Side-chain replacements in a nanobody modelled against SecB

The target is the preprotein translocase subunit SecB from Bacteroidales.

Target sequence: MKNKKSDFKEISISLKKIQDCKFYYNLDFKCNQESLKEDKLPYNVIVKYFLSYELEEDLFYINISIIYEEKDNPILEAENRFTFHIKELKKLIKVQSSTSFALEVDFLPTLINVAIGTMRGIIFSRTGSSSLSDYPLPMISMNELTPTDQ

Starting nanobody, numbered sequentially rather than by an antibody scheme: QVQLQESGGGLVQAGGSLRLTCALSERTDSLLSMGWFRQPPGKEREFVASLNWIFGSTHYTDSVKGRFTISRDNAENTLYLQMNSLKTEDTAVYYCAAGNSVDSRRAKYYDYWGQGTQVTVSS

A model of the two together, with the target as the first chain:
Amino acid sequence: MKNKKSDFKEISISLKKIQDCKFYYNLDFKCNQESLKEDKLPYNVIVKYFLSYELEEDLFYINISIIYEEKDNPILEAENRFTFHIKELKKLIKVQSSTSFALEVDFLPTLINVAIGTMRGIIFSRTGSSSLSDYPLPMISMNELTPTDQ
Amino acid sequence: QVQLQESGGGLVQAGGSLRLTCALSERTDSLLSMGWFRQPPGKEREFVASLNWIFGSTHYTDSVKGRFTISRDNAENTLYLQMNSLKTEDTAVYYCAAGNSVDSRRAKYYDYWGQGTQVTVSS
Repeated sequence: MKNKKSDFKEISISLKKIQDCKFYYNLDFKCNQESLKEDKLPYNVIVKYFLSYELEEDLFYINISIIYEEKDNPILEAENRFTFHIKELKKLIKVQSSTSFALEVDFLPTLINVAIGTMRGIIFSRTGSSSLSDYPLPMISMNELTPTDQ
Repeated sequence: QVQLQESGGGLVQAGGSLRLTCALSERTDSLLSMGWFRQPPGKEREFVASLNWIFGSTHYTDSVKGRFTISRDNAENTLYLQMNSLKTEDTAVYYCAAGNSVDSRRAKYYDYWGQGTQVTVSS
């Protein structure tokens, strides 16, 4: 019986580092009581991603930037950089230019969800005694990250 | 730099259909959201639809829900807006936009813009 290589993709991924990049919080912010009565978030939530890599070390970076704002006024800004080691990363990335690449994305939603979950904990820890304590960063249904004022 | 090019606009009768196309100069796995905005005559640019590259989620402004469909073709580096059951109030210049936000209905969160394509819906 011939041994056959696995027909399944196996991707070895580990989280190596979490770095603080930015944290801002307006301590004077108070929630609008009318917004609380409408089952809406009292502010807009914007989530941004920046993806980058270092192929010689098999490192993949995800910067998550979370912004809370009310009518274009920032309430909270938090950015952290997540460093993942992904075995044989160069086989998963096709470089297209100095500013562009393509990757096998079947693992990317999982890594982003891990990073967003961590951001929820960071924000809770840094704002836990504030008016935001009742409103954790929403779970990843992308619909819950959509501004509610429209 | 990523560059966006719209096409597919034109003149169509009410009730008709058009498909707008937005060609991207590069594969966009590093961009997270793409969207369509429109500027009706004499009005401000307004949100139409958005698509998140990573999660595949879509959002539509209320006036186009059920009539318009946003989609993408990764192999062709292309974003589409399928516009069915067109109404005269859909007359506008339509813009394709791209950014690194998960989902945004606001133009300020989009970093790259096309030059627009005219859609005119006659009665």

All structures and effects on binding described here are computed, not measured.

The first variant combines I54V in CDR2 with N100S in CDR3. Ile54 rests on the target's helical Leu108, Pro109 and Ile112, while Asn100 pairs its backbone with target Tyr49 and contacts Phe50. The replacements are predicted to leave a poorer binder. No reliable pose emerges, so the cause is uncertain, although both shorten side chains at the interface. The starting sequence remains the working design.

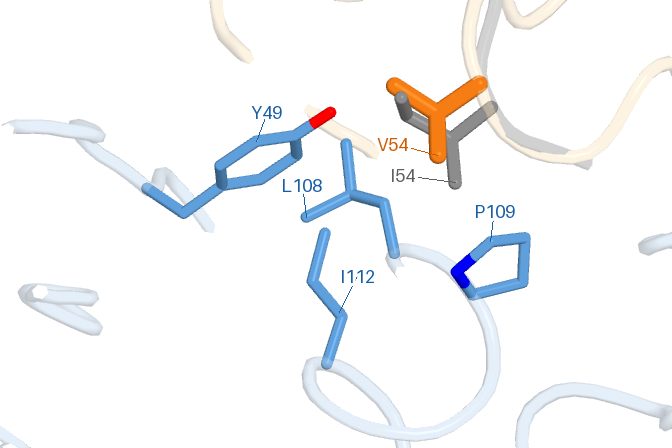
I54V beside target Tyr49, Leu108, Pro109 and Ile112, with the old side chain gray, the new one orange and target residues blue. Throughout, dashed lines are the polar contacts of just the one model drawn; only those that persist from model to model count as bonds in the text.

S30N alters a CDR1 serine that only grazes target Thr99. With it, the nanobody plausibly binds better in the model. Asn30 lies against target Phe50 and Leu51 and hydrogen-bonds to the Leu51 backbone, suggesting that the longer amide reaches a strand that serine cannot. The replacement is kept.

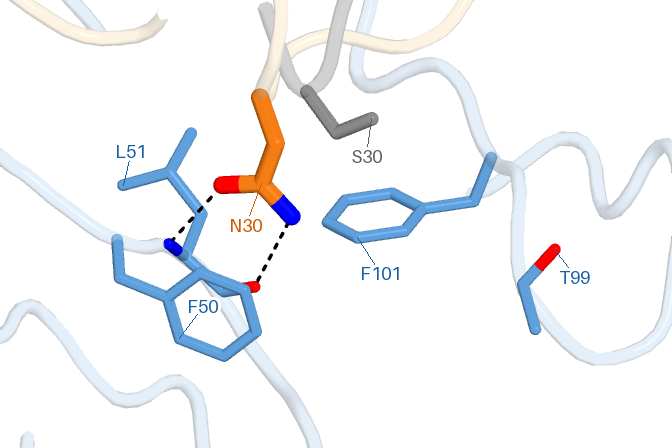
S30N with target Phe50, Leu51, Thr99 and Phe101.

T28D in CDR1 comes with S101V in CDR3. Thr28 sits against target Ser100, and Ser101 skims the target strand from Ile46 to Lys48. The pair is predicted to enhance affinity. Asp28 retains the threonine's contact, Val101 meets target Lys48, probably along its hydrocarbon stem, and binder Glu26 gains a hydrogen bond to target Ser100. Either replacement could be responsible, and both are carried forward.

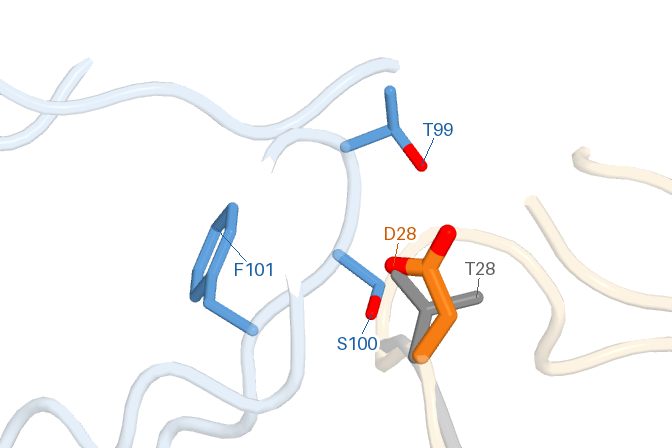
T28D with target Thr99, Ser100 and Phe101.

D28V replaces that aspartate beside target Ser100. Predicted affinity falls relative to the working design. Valine keeps the contact, but binder Glu26 loses its hydrogen bond to target Ser97, and Asp29 loses those to target Phe101 and Leu103. Aspartate may therefore help hold the loop in shape for its neighbours, and it stays.

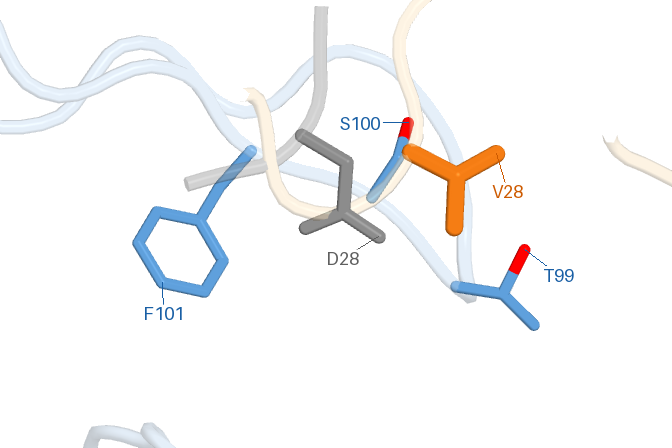
D28V with target Thr99, Ser100 and Phe101.

D29S and L32P both lie in CDR1. Asp29 hydrogen-bonds to target Tyr49, Phe101 and Leu103 and touches Ala102, while Leu32 rests on Tyr49 and bonds to it through the backbone. Predicted binding is about unchanged. Ser29 preserves the bonds to Phe101 and Leu103, and Pro32 still touches Tyr49, which may explain the tolerance. Neither is adopted.

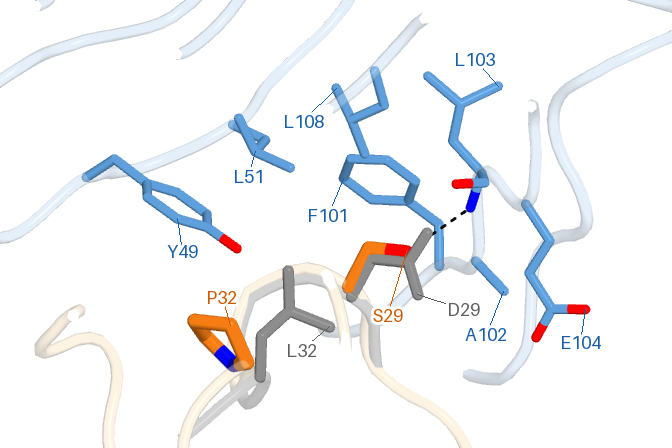
D29S and L32P with target Tyr49, Leu51, Phe101, Ala102 and Leu103.

D29P removes the same hydrogen-bonding aspartate, and D103S alters a CDR3 residue with no lasting target contact. The modelled variant plausibly binds about as well as before. Pro29 keeps the backbone bond to target Tyr49 and settles against Leu51 and Phe101, perhaps trading polar contacts for nonpolar ones, while Ser103 remains unengaged. The working design stands.

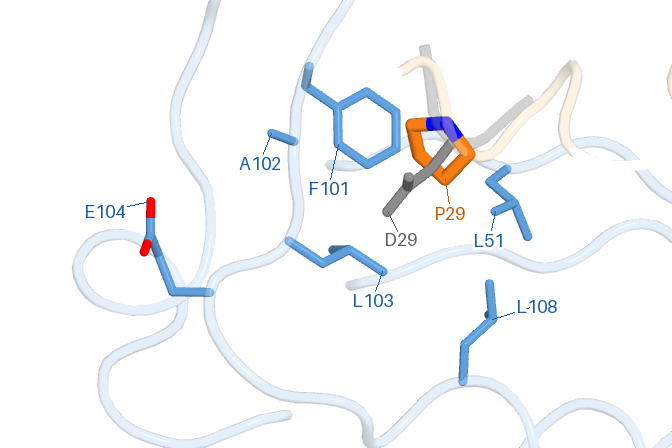
D29P with target Leu51, Phe101, Ala102 and Leu103.

R27N and S33W change CDR1 at two points. Arg27 lies along target Gln96 and Ala102 and forms a salt bridge with Glu104, whereas Ser33 just brushes target Tyr49. The pair is predicted to reduce affinity sharply and is discarded. Without a dependable pose, lost reach at position 27 and crowding by tryptophan are only conjectures.

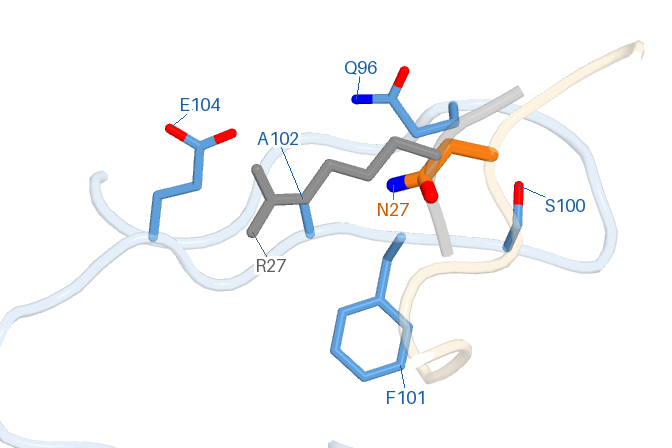
R27N with target Gln96, Ser100, Ala102 and Glu104.

R27S replaces the same salt-bridging arginine, while N30W replaces the asparagine bonded to the target's Leu51 backbone. Predicted affinity falls steeply. The pose shifts, both new residues make only glancing contact, and binder Glu26 loses its bonds to target Ser97 and Ser100. Serine may be too short, tryptophan too bulky, or both, and neither is kept.

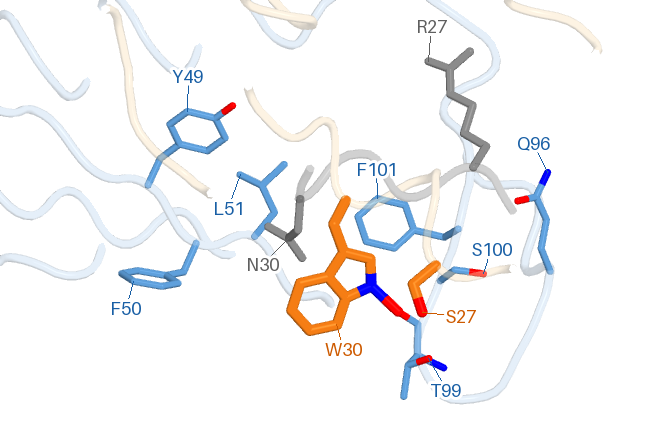
R27S and N30W with target Tyr49, Phe50, Leu51, Gln96 and Ser100.

R27E reverses the charge of the residue paired with target Glu104. This is predicted to leave a better binder. Glu27 still lies along target Gln96 and Ala102 and finds a new salt-bridge partner in Lys2. With both charges available on the target, the position seems to suit a long, charged side chain, consistent with the asparagine and serine variants. Glu27 joins the working design.

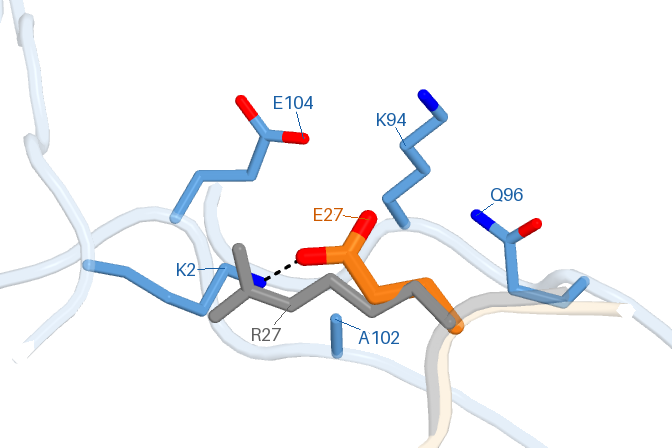
R27E with target Lys2, Gln96, Ala102 and Glu104.

D28T restores the original threonine in place of the aspartate touching target Ser100. It accompanies V102I in CDR3, where valine pairs its backbone with target Val47 and contacts Val47 and Ile140. The modelled variant plausibly binds worse and is set aside. Ile102 keeps its hold on Val47 and exchanges Ile140 for Tyr49, while Thr28 makes only faint contact and binder residues 27, 29 and 30 each lose an interaction. This resembles the loosening seen with D28V, though isoleucine may contribute.

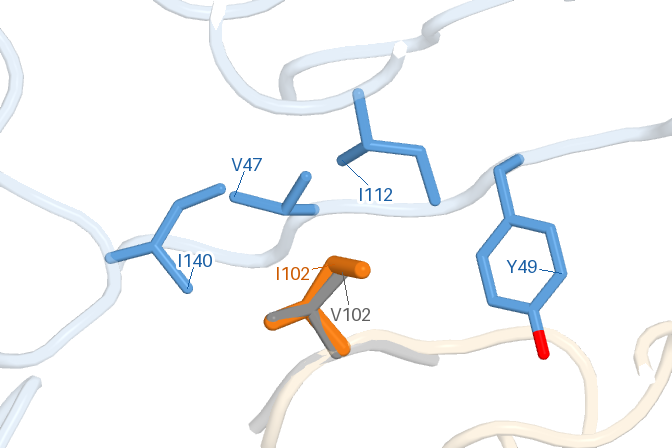
V102I with target Val47, Tyr49, Ile112 and Ile140.

T58D introduces a charge in CDR2, where threonine scarcely reaches target Gln150. The change is predicted to be roughly neutral for affinity. Asp58 finds no steady partner, as might be expected at the margin of the interface, and is not retained.

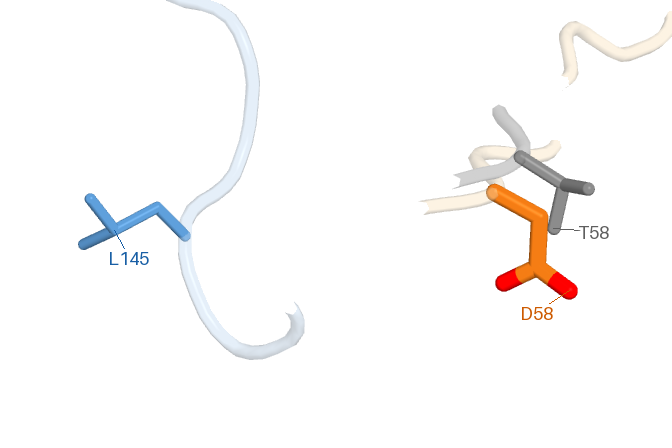
T58D with target Leu145.

L32P, at the leucine whose backbone bonds to target Tyr49, is now paired with R106S in CDR3, where arginine forms salt bridges with target Glu69 and Asp72. Predicted affinity falls. Pro32 touches Tyr49, but Ser106 loses contact with the target and the pose moves. Since Pro32 was tolerated in another combination, the missing salt bridges are the likelier cause. The working design keeps both residues.

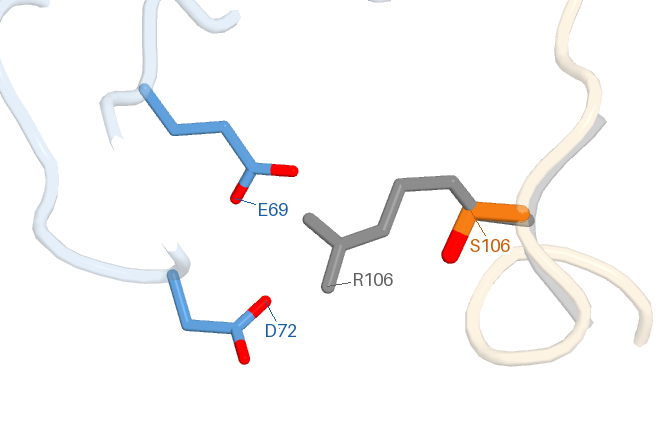
R106S with target Glu69 and Asp72.

D28P is combined with D103S. Asp28 rests on target Ser100, and Asp103 now grazes target Val45 and Val47. The pair is predicted to leave a poorer binder and is dropped. In a shifted pose, Ser103 bonds to the target's Leu145 backbone and touches Pro147, but Pro28 nearly leaves Ser100, and binder residues 26, 27 and 29 lose interactions. Ser103 was tolerated earlier, so suspicion again falls on the loss of Asp28.

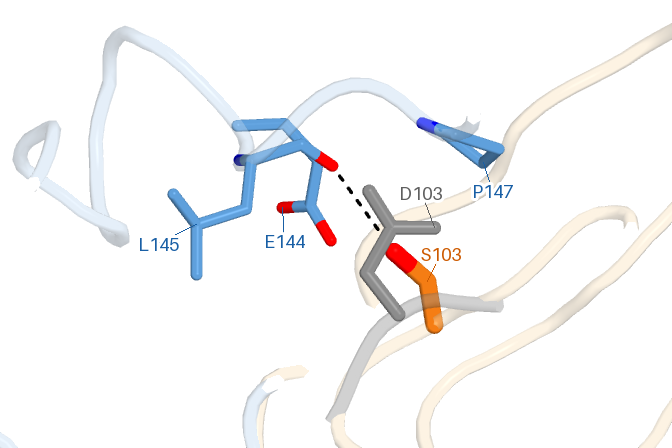
D103S with target Glu144, Leu145 and Pro147.

E26S and N30V act on two CDR1 residues. Glu26 hydrogen-bonds to target Ser97 and Ser100, and Asn30 to the Leu51 backbone. The model suggests much weaker binding and offers no trustworthy pose. Serine probably lacks glutamate's reach, and valine has no side-chain group for hydrogen bonding, but their effects cannot be separated. Neither is carried forward.

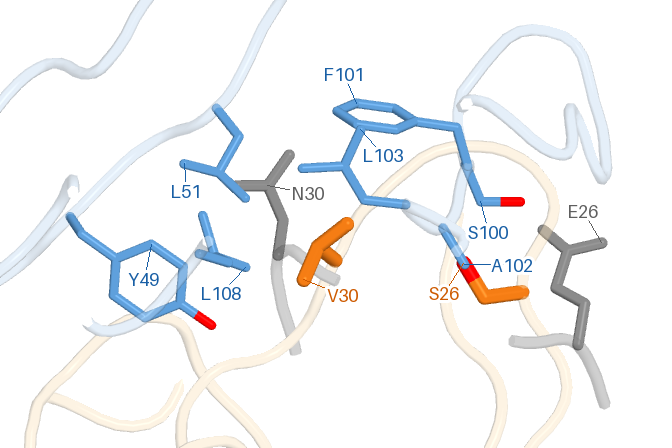
E26S and N30V with target Tyr49, Leu51, Ser100 and Phe101.

Y109N replaces a CDR3 tyrosine that lies against target Ile46 and Glu69 and hydrogen-bonds to the latter. The change is predicted to reduce affinity greatly. Asn109 only brushes target Ile46 and Lys48, and the pose shifts, rearranging contacts as far away as CDR1. Tyrosine apparently supplies both a broad ring and a well-placed hydroxyl, and it stays.

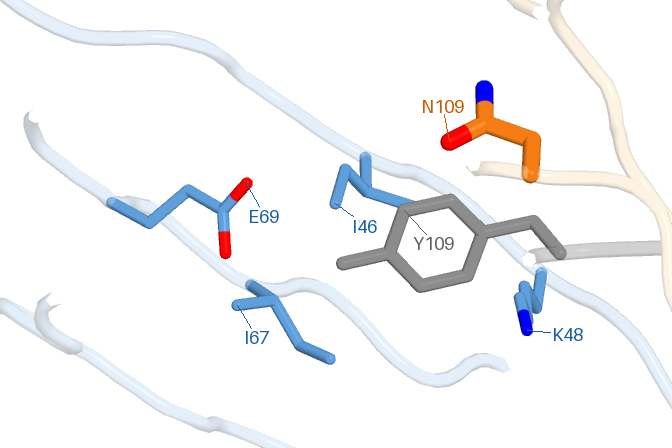
Y109N with target Ile46, Lys48, Ile67 and Glu69.

L31V shortens a CDR1 leucine that grazes target Tyr49, and V102L lengthens the CDR3 valine contacting target Val47 and Ile140. Predicted affinity rises, and both are kept. Val31 remains marginal, Leu102 keeps the backbone pairing and lies against Val47 and Tyr49, and binder Lys108 loses its salt bridge to target Glu69. Ile102 reached the same residues in a poorer variant, so the contacts alone do not explain the gain.

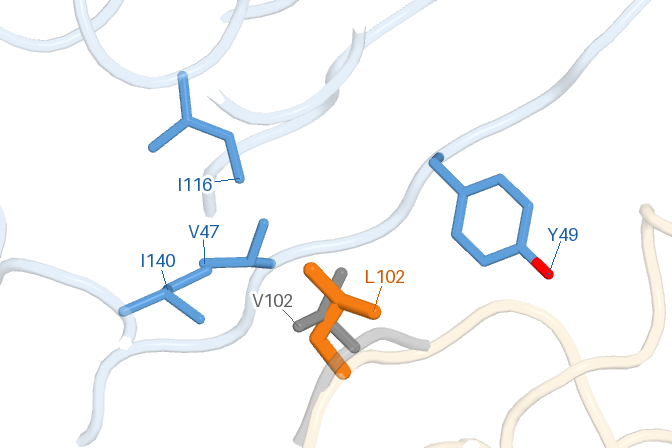
V102L with target Val47, Tyr49, Ile116 and Ile140.

This variant is the best overall. It carries R27E, T28D, S30N, L31V, S101V and V102L, and is predicted to bind far better than the starting nanobody, with a confidently modelled interface.

Final sequence: QVQLQESGGGLVQAGGSLRLTCALSEEDDNVLSMGWFRQPPGKEREFVASLNWIFGSTHYTDSVKGRFTISRDNAENTLYLQMNSLKTEDTAVYYCAAGNVLDSRRAKYYDYWGQGTQVTVSS

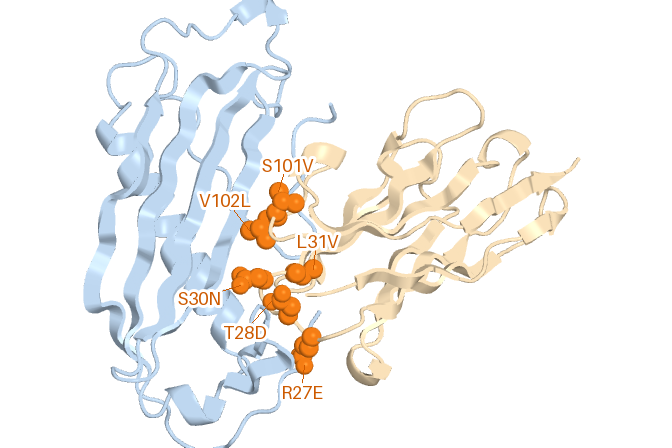
The final complex, with the target pale blue, the binder pale orange and side chains that differ from the start as orange spheres.

The predictions favor a binder that engages the target strand from Val47 to Leu51 with both CDR1 and CDR3. In CDR1, they favor Asn30 against the target's Leu51 backbone, Glu26 within reach of Ser97 and Ser100, and Asp28, which appears to support the loop. Position 27 suits a long, charged residue, preferably glutamate, whose partner in the final model is target Lys4. In CDR3, binder residues 100 and 102 pair their backbones with the strand, and the nonpolar Val101 and Leu102 cover target Lys48, Val47 and Tyr49, although neither was tested alone. Tyr109 provides a ring and hydroxyl for target Ile46 and Glu69, and Arg106 and Lys108 supply positive charge for the acidic Glu69 and Asp72 patch. In CDR2, the hydrophobic Ile54 and Phe55 cover target Pro109 and Ile112.

Binder positions 29 and 58 appear tolerant, as do 32 and 103 in some combinations. The predictions most directly discourage asparagine at 109 and valine at 28. On the less certain evidence of paired replacements, they also discourage threonine or proline at 28, valine or tryptophan at 30, tryptophan at 33, and shorter side chains at 26, 27, 54, 100 and 106.